The target is mRNA-decapping enzyme subunit 1 from Schizosaccharomyces pombe.

Target sequence: MEDENILRNAVNLQVLKFHYPEIESIIDIASHVAVYQFDVGSQKWLKTSIEGTFFLVKDQRARVGYVILNRNSPENLYLFINHPSNVHLVDRYLIHRTENQHVVGLWMFDPNDMSRIFNIVKESLLR

Starting nanobody, numbered sequentially along the chain: QVQLQESGGGLVQPGGSLRLSCAASGFTLRDNFMSWVRQAPGEGREWVSSIMPIFGLTYYADSVKGRFTIARDNVKNTLYLLMDSLKSDDTAVYYCARRRFPPGNEYDSWGQGTQVTVSS

In silico complex, binder last:
Amino acid sequence: MEDENILRNAVNLQVLKFHYPEIESIIDIASHVAVYQFDVGSQKWLKTSIEGTFFLVKDQRARVGYVILNRNSPENLYLFINHPSNVHLVDRYLIHRTENQHVVGLWMFDPNDMSRIFNIVKESLLR
Amino acid sequence: QVQLQESGGGLVQPGGSLRLSCAASGFTLRDNFMSWVRQAPGEGREWVSSIMPIFGLTYYADSVKGRFTIARDNVKNTLYLLMDSLKSDDTAVYYCARRRFPPGNEYDSWGQGTQVTVSS
């Protein structure tokens, strides 16, 4: 059990580093997350094609961000969270205001992941 | 009980200004996506302006951009629409409304509306 978790975490980090060599560590994981983006033109929340395992990560420059390894296509998502004020819990979503001023909604299929990830993001950014 | 109550409408001349208010109860405005929507006589509803929950990002229809300002007072739990340089085309009933989060994009709560009439 512990050996399997250690090996799984090492494999996960190796996969992430293959795509993004600057990633240093995995802070936390949410098993299934779907991504919505607010579309300014239509004034609607639109589901993106990005859906998969969510990895909260820290890079070699100590920047906090997340990767979603997309199960729908080879195109993954990697976004940075630059300040705790850029993320909030709203209803069933973790809402993230990105560097480009887009607004992304993260639907975490396990609602326990939503609260846990939110708190860990806040703690990670205080360092 | 979710309630939205608009006020501040009236008759004004072209080029005039009005401030619309929407008092909200039963929920916190700051945590919800809020919009102003208008309906002119004989026409469908037209989106005017929105304010994003928490972050306070604001959005405007091209027809009102630069003339209207949406604002939120979180202490009074009241939404505002500051309307400047009013034109006859702005004549409509103005509603404030709350937007649902996905999977639907529908408005789930509406006020009664307030009439704005711009005539010379």

All structures here, and the direction of every change in binding, are computational predictions that no measurement has confirmed.

## F55T

The binder's Phe55, in CDR2, rests against the target's Asn86, His88, Ile95 and Arg97. What happens when F55T puts a small polar residue there?

The mutation is predicted to weaken binding, and the starting design remains the current lead. The variant cannot be placed reliably on the target, but threonine is probably too short to cover this patch.

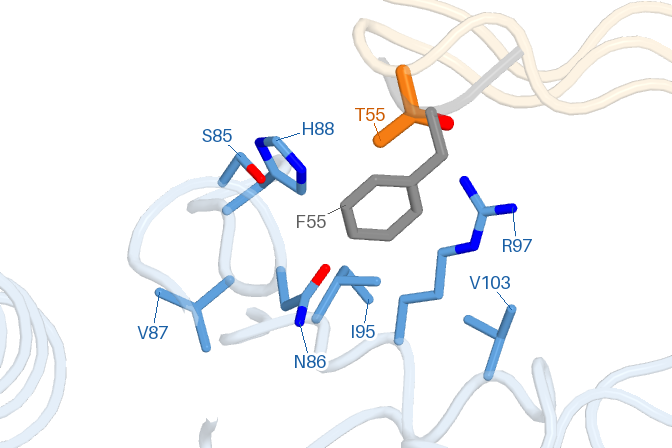
F55T, with the old side chain in gray, the new one in orange, and target residues including Asn86, His88, Ile95 and Arg97 in blue. Only one of the repeated predictions is pictured each time, with dashes for its possible hydrogen bonds; the text counts only contacts that most of the models share.

## Y59L

Also in CDR2, Tyr59 lies against the target's Phe38, Val40 and Gln43. Can the leucine of Y59L do the same job?

The modelled interaction gets weaker. No dependable bound structure emerges, so we can only infer that a broad ring fits here better than a shorter, branched chain.

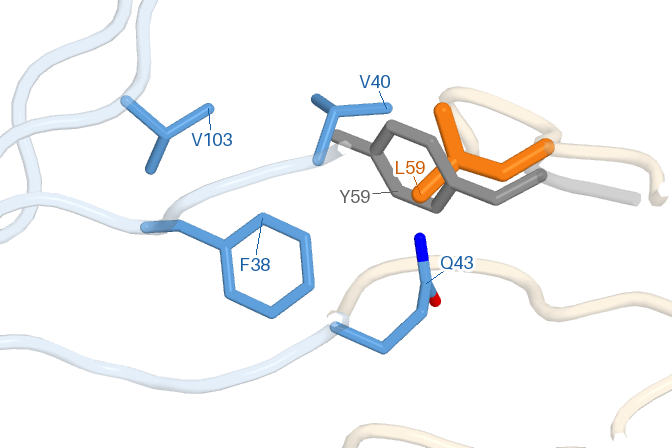
Y59L beside the target's Phe38, Val40, Gln43 and Val103.

## F101Y

Phe101, in CDR3, sits among the target's Trp45, Val90, Tyr93 and Ile95. What does adding a hydroxyl through F101Y do?

Predicted binding is about the same, so phenylalanine stays. Tyrosine keeps these partners except Tyr93, while the binder's Pro103 gains contact with the target's Tyr36, perhaps offsetting the loss.

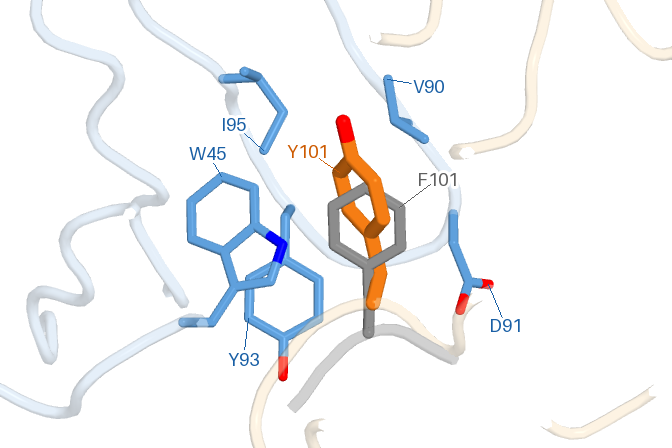
F101Y among the target's Trp45, Val90, Asp91, Tyr93 and Ile95.

## N105D

The binder's Asn105, in CDR3, touches the target's Lys44 and hydrogen-bonds to the backbone of its Trp45. How does N105D fare, with a negative charge near that lysine?

The mutation is computed to be unfavorable, and the variant's position on the target is uncertain. Aspartate lacks asparagine's hydrogen-bond donor, which may matter more than any attraction to lysine.

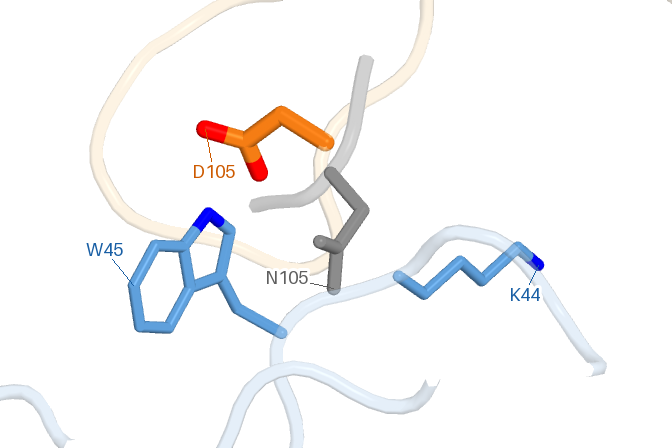
N105D next to the target's Lys44 and Trp45.

## P102Y

Pro102 of CDR3 contacts the target's Tyr36, Trp45 and Tyr93, and its backbone hydrogen-bonds to Tyr93. What if P102Y brings another aromatic ring to this cluster?

The modelled interaction holds roughly level, and proline is retained. Tyrosine touches only Tyr36. Elsewhere, the target's Gln43 trades a hydrogen bond with the binder's Ser50 for packing with its Arg99, and the binder's Phe101 leaves the target's Val90. These contacts do not readily explain the even result.

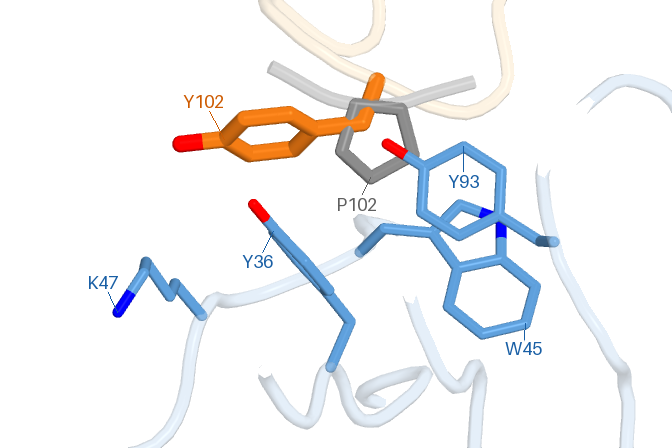
P102Y with the target's Tyr36, Trp45, Lys47 and Tyr93.

## I54E

Ile54, in CDR2, leans on the target's His88 and Val90. How does this spot respond to the acidic side chain of I54E?

The modelled interface deteriorates, leaving no trustworthy arrangement to inspect. A likely cost is stripping water from a carboxylate beside the nonpolar valine.

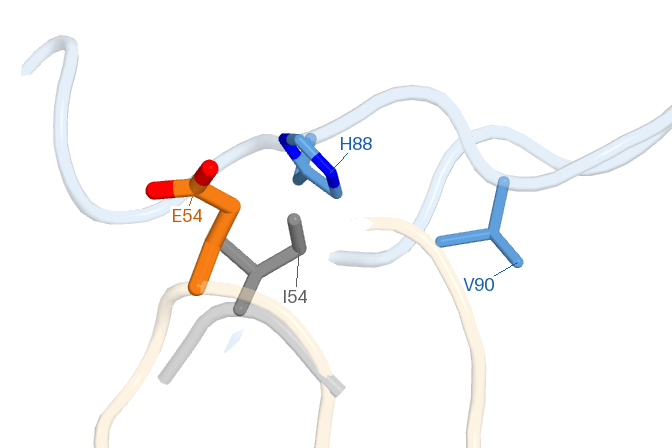
I54E beside the target's His88 and Val90.

## F101V

Return to the binder's Phe101, whose ring spans the target's Trp45, Val90, Tyr93 and Ile95. What follows when F101V shrinks it?

Predicted binding hardly changes, and the starting design is still the current lead. Valine reaches only Trp45, and the binder's Met52 and Pro102 lose some packing, though its Arg99 settles against the target's Gln43. The contacts leave this tolerance unexplained, but staying nonpolar may help.

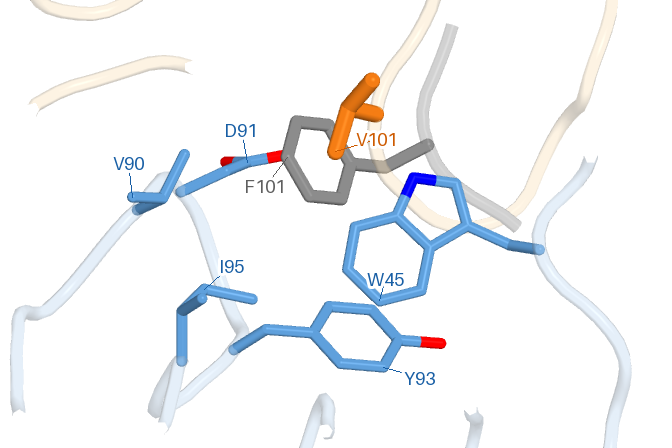
F101V among the target's Trp45, Val90, Tyr93 and Ile95.

## R99L

Arg99, in CDR3, hydrogen-bonds to the backbone of the target's Gln43. What comes of R99L, whose side chain cannot form that bond?

The mutation is predicted to strengthen binding, and this variant becomes the current lead. Leucine only grazes the target's Phe38, Gln43, Lys44 and Trp45, and the binder's Asn105 loses its packing against Lys44. New contacts hardly account for the gain, which may come from removing a partly buried positive charge near a lysine.

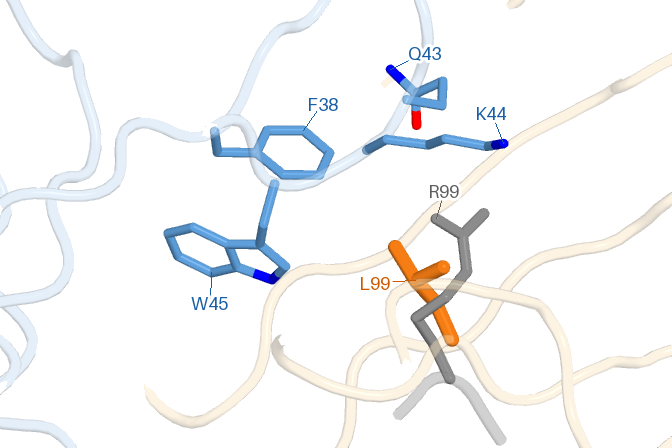
R99L near the target's Phe38, Gln43, Lys44 and Trp45.

## I54Y

With R99L carried forward, the binder's Ile54 still meets the target's His88 and Val90. What does the larger, aromatic side chain of I54Y do?

The modelled interface improves, making R99L/I54Y the current lead. Tyrosine has the same partners, so the benefit plausibly lies in how its flat ring fits against the histidine.

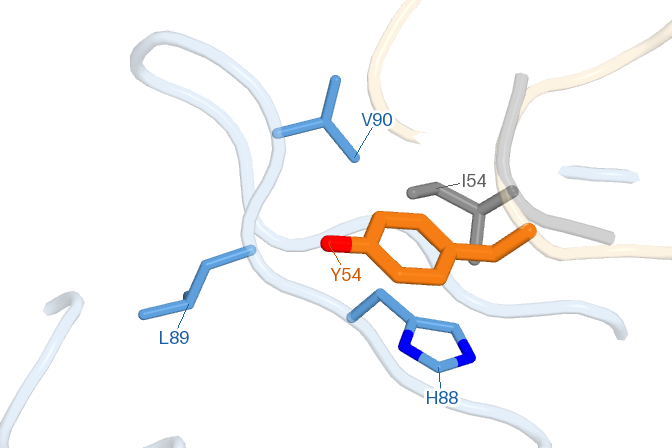
I54Y with the target's His88, Leu89 and Val90.

## F101Q

The binder's Phe101 continues to cover the target's Trp45, Val90, Tyr93 and Ile95. Can the polar amide of F101Q take its place?

This variant is computed to be unfavorable. Glutamine abandons that patch and touches the target's Asp91, while the binder's Asn105 regains packing with the target's Lys44. Leaving the hydrophobic surface uncovered is the probable cost.

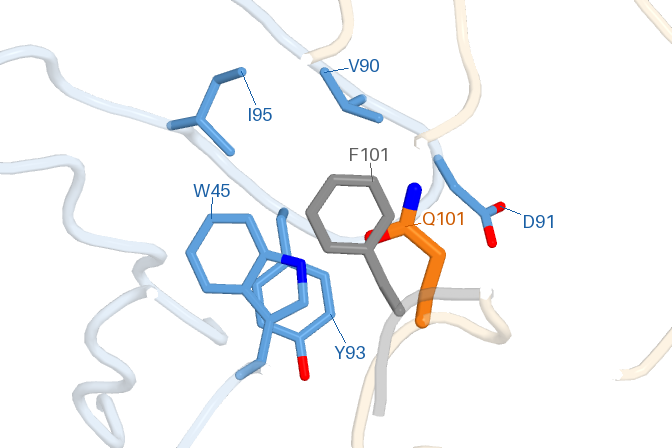
F101Q among the target's Trp45, Val90, Asp91, Tyr93 and Ile95.

## Y54L

The current lead's Tyr54 lies on the target's His88 and Val90. What if Y54L makes this position aliphatic again?

The modelled interaction gets much weaker. Leucine holds only His88, the binder's Met52 loses the target's Trp45, and the binder's Phe55 loses the target's His88 and His96. The change in shape seems to unsettle neighboring parts of CDR2.

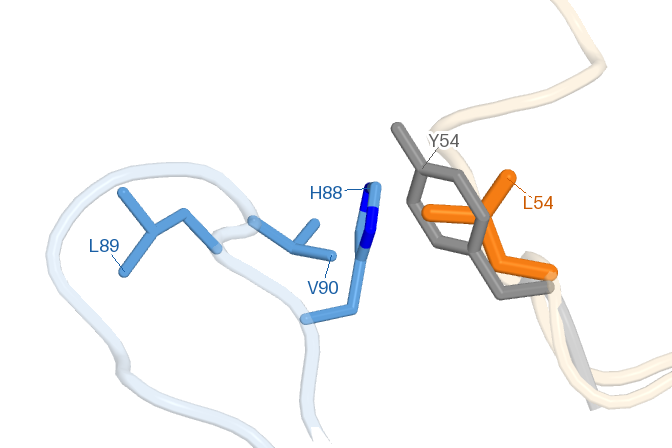
Y54L beside the target's His88, Leu89 and Val90.

## P102A

The binder's Pro102 nestles against the target's Tyr36, Trp45 and Tyr93, with a backbone hydrogen bond to the last. What happens when P102A removes its ring?

The mutation is predicted to weaken binding. Alanine touches the target's Tyr93 and Trp107, without that bond. Among other shifts, the binder's Arg100 gains a salt bridge to the target's Asp91, while binder residues Met52, Leu57 and Phe101 each give up some packing. Since tyrosine is tolerated here, alanine may simply offer too little surface.

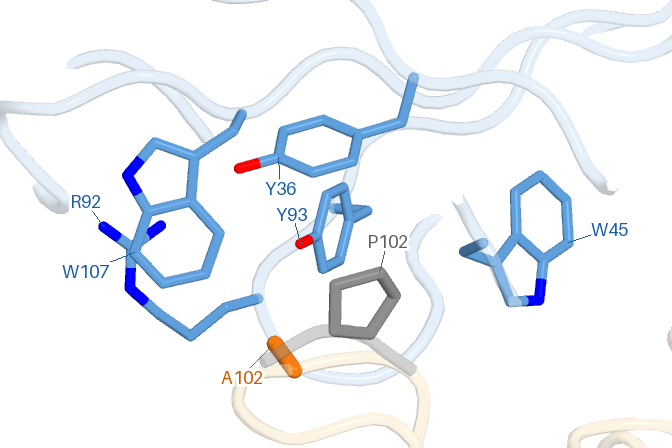
P102A with the target's Tyr36, Trp45, Tyr93 and Trp107.

## Y54R

Consider again the binder's Tyr54, against the target's His88 and Val90. How does the long, positively charged side chain of Y54R fare?

The modelled interaction gets stronger, and the current lead now carries Arg54 and Leu99. Arginine contacts only His88, so added partners are not the explanation. Its flat guanidinium group may lie against histidine as a ring would, and its charge may suit a strand that leads into the target's Asp91.

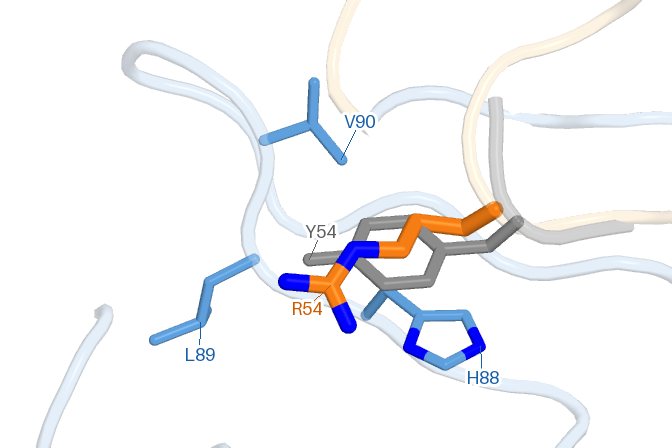
Y54R next to the target's His88, Leu89 and Val90.

## F55M

The binder's Phe55 now contacts the target's Asn86, His88, Ile95, His96, Arg97 and Val103. Can the flexible methionine of F55M stand in?

The mutation is computed to be about neutral and is not carried forward. Methionine keeps just His88 and Arg97, but gains elsewhere may compensate. The binder's Trp47 hydrogen-bonds to the target's Gln43, and binder residues Arg54 and Pro102 pick up the target's Val90 and Tyr93, respectively.

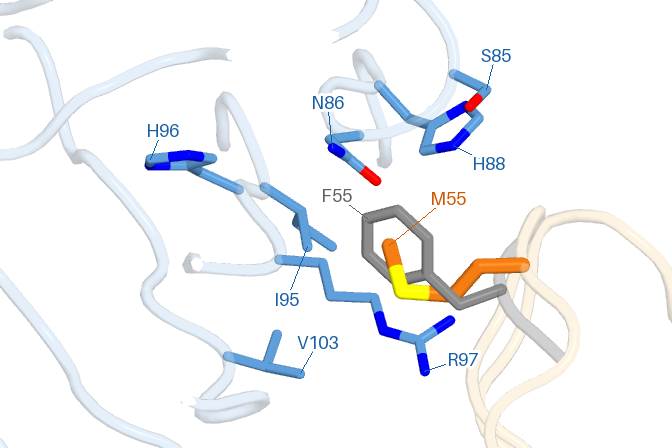
F55M among the target's Asn86, His88, Ile95, His96, Arg97 and Val103.

## F101Y alongside Arg54 and Leu99

The binder's Phe101 still touches the target's Trp45, Val90, Tyr93 and Ile95. What does F101Y do in this background?

Here the modelled interface deteriorates. Tyrosine contacts Val90, Asp91 and Tyr93 of the target, giving up Trp45 and Ile95, and Val90 exchanges the binder's Pro53 for its Asp31 and Arg54. Losing Trp45 may be decisive, since glutamine loses it too, whereas both neutral variants at this position keep it.

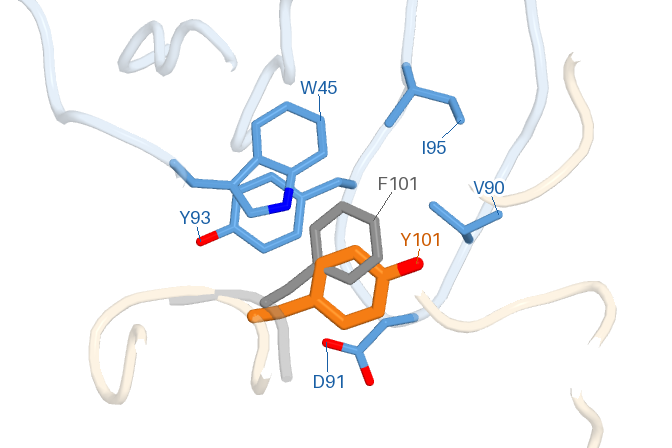
F101Y with the target's Trp45, Val90, Asp91, Tyr93 and Ile95.

## F33Y

Phe33, in CDR1, rests on the target's Phe38. What does the extra hydroxyl of F33Y bring?

The mutation is computed to be unfavorable. Tyrosine keeps Phe38 and hydrogen-bonds to the target's Gln43, and the binder's Arg100 forms a salt bridge with the target's Asp91. However, the binder's Pro53 leaves the target's Val90, and the binder's Asn105 loses its backbone hydrogen bond to the target's Lys44. The new polar contacts apparently do not repay those losses.

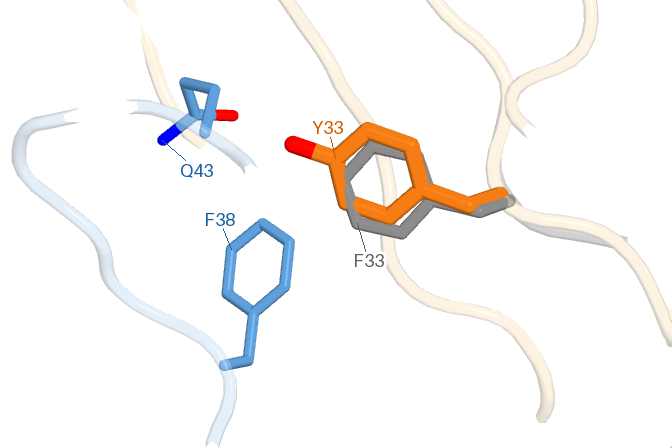
F33Y beside the target's Phe38 and Gln43.

## What the predictions favor

The best design overall is I54R/R99L, which has a confidently modelled interface and is predicted to bind much more strongly than the start.

Final sequence: QVQLQESGGGLVQPGGSLRLSCAASGFTLRDNFMSWVRQAPGEGREWVSSIMPRFGLTYYADSVKGRFTIARDNVKNTLYLLMDSLKSDDTAVYYCARLRFPPGNEYDSWGQGTQVTVSS

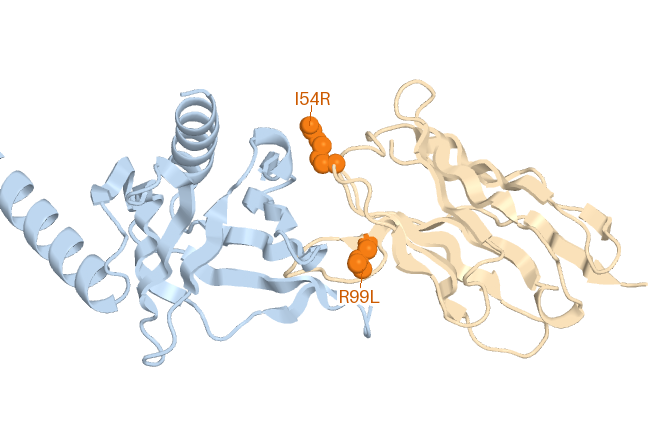
The final complex, with the target in pale blue, the binder in pale orange and the I54R/R99L side chains as orange spheres.

The predictions favor covering the target's strands with aromatic and nonpolar side chains. The binder's Phe33, Met52 and Tyr59 gather around the target's Phe38, while binder residues Phe101 and Pro102 cover the target's Trp45 and its neighbors. Position 101 does best when it keeps hold of that tryptophan, and position 102 accepts proline or tyrosine.

Elsewhere on the binder, the models prefer a sizeable hydrophobic residue at 55, leucine over arginine at 99, and a neutral amide at 105 to meet the target's backbone. At 54 they favor a long side chain with a flat end against the target's His88, with arginine ahead of tyrosine.

They disfavor acids at 54 and 105, leucine at 54 and 59, threonine at 55, alanine at 102 and glutamine at 101. An added hydroxyl at 33 or 101 brings no predicted gain, and a new hydrogen bond or salt bridge is best weighed against the packing lost with it.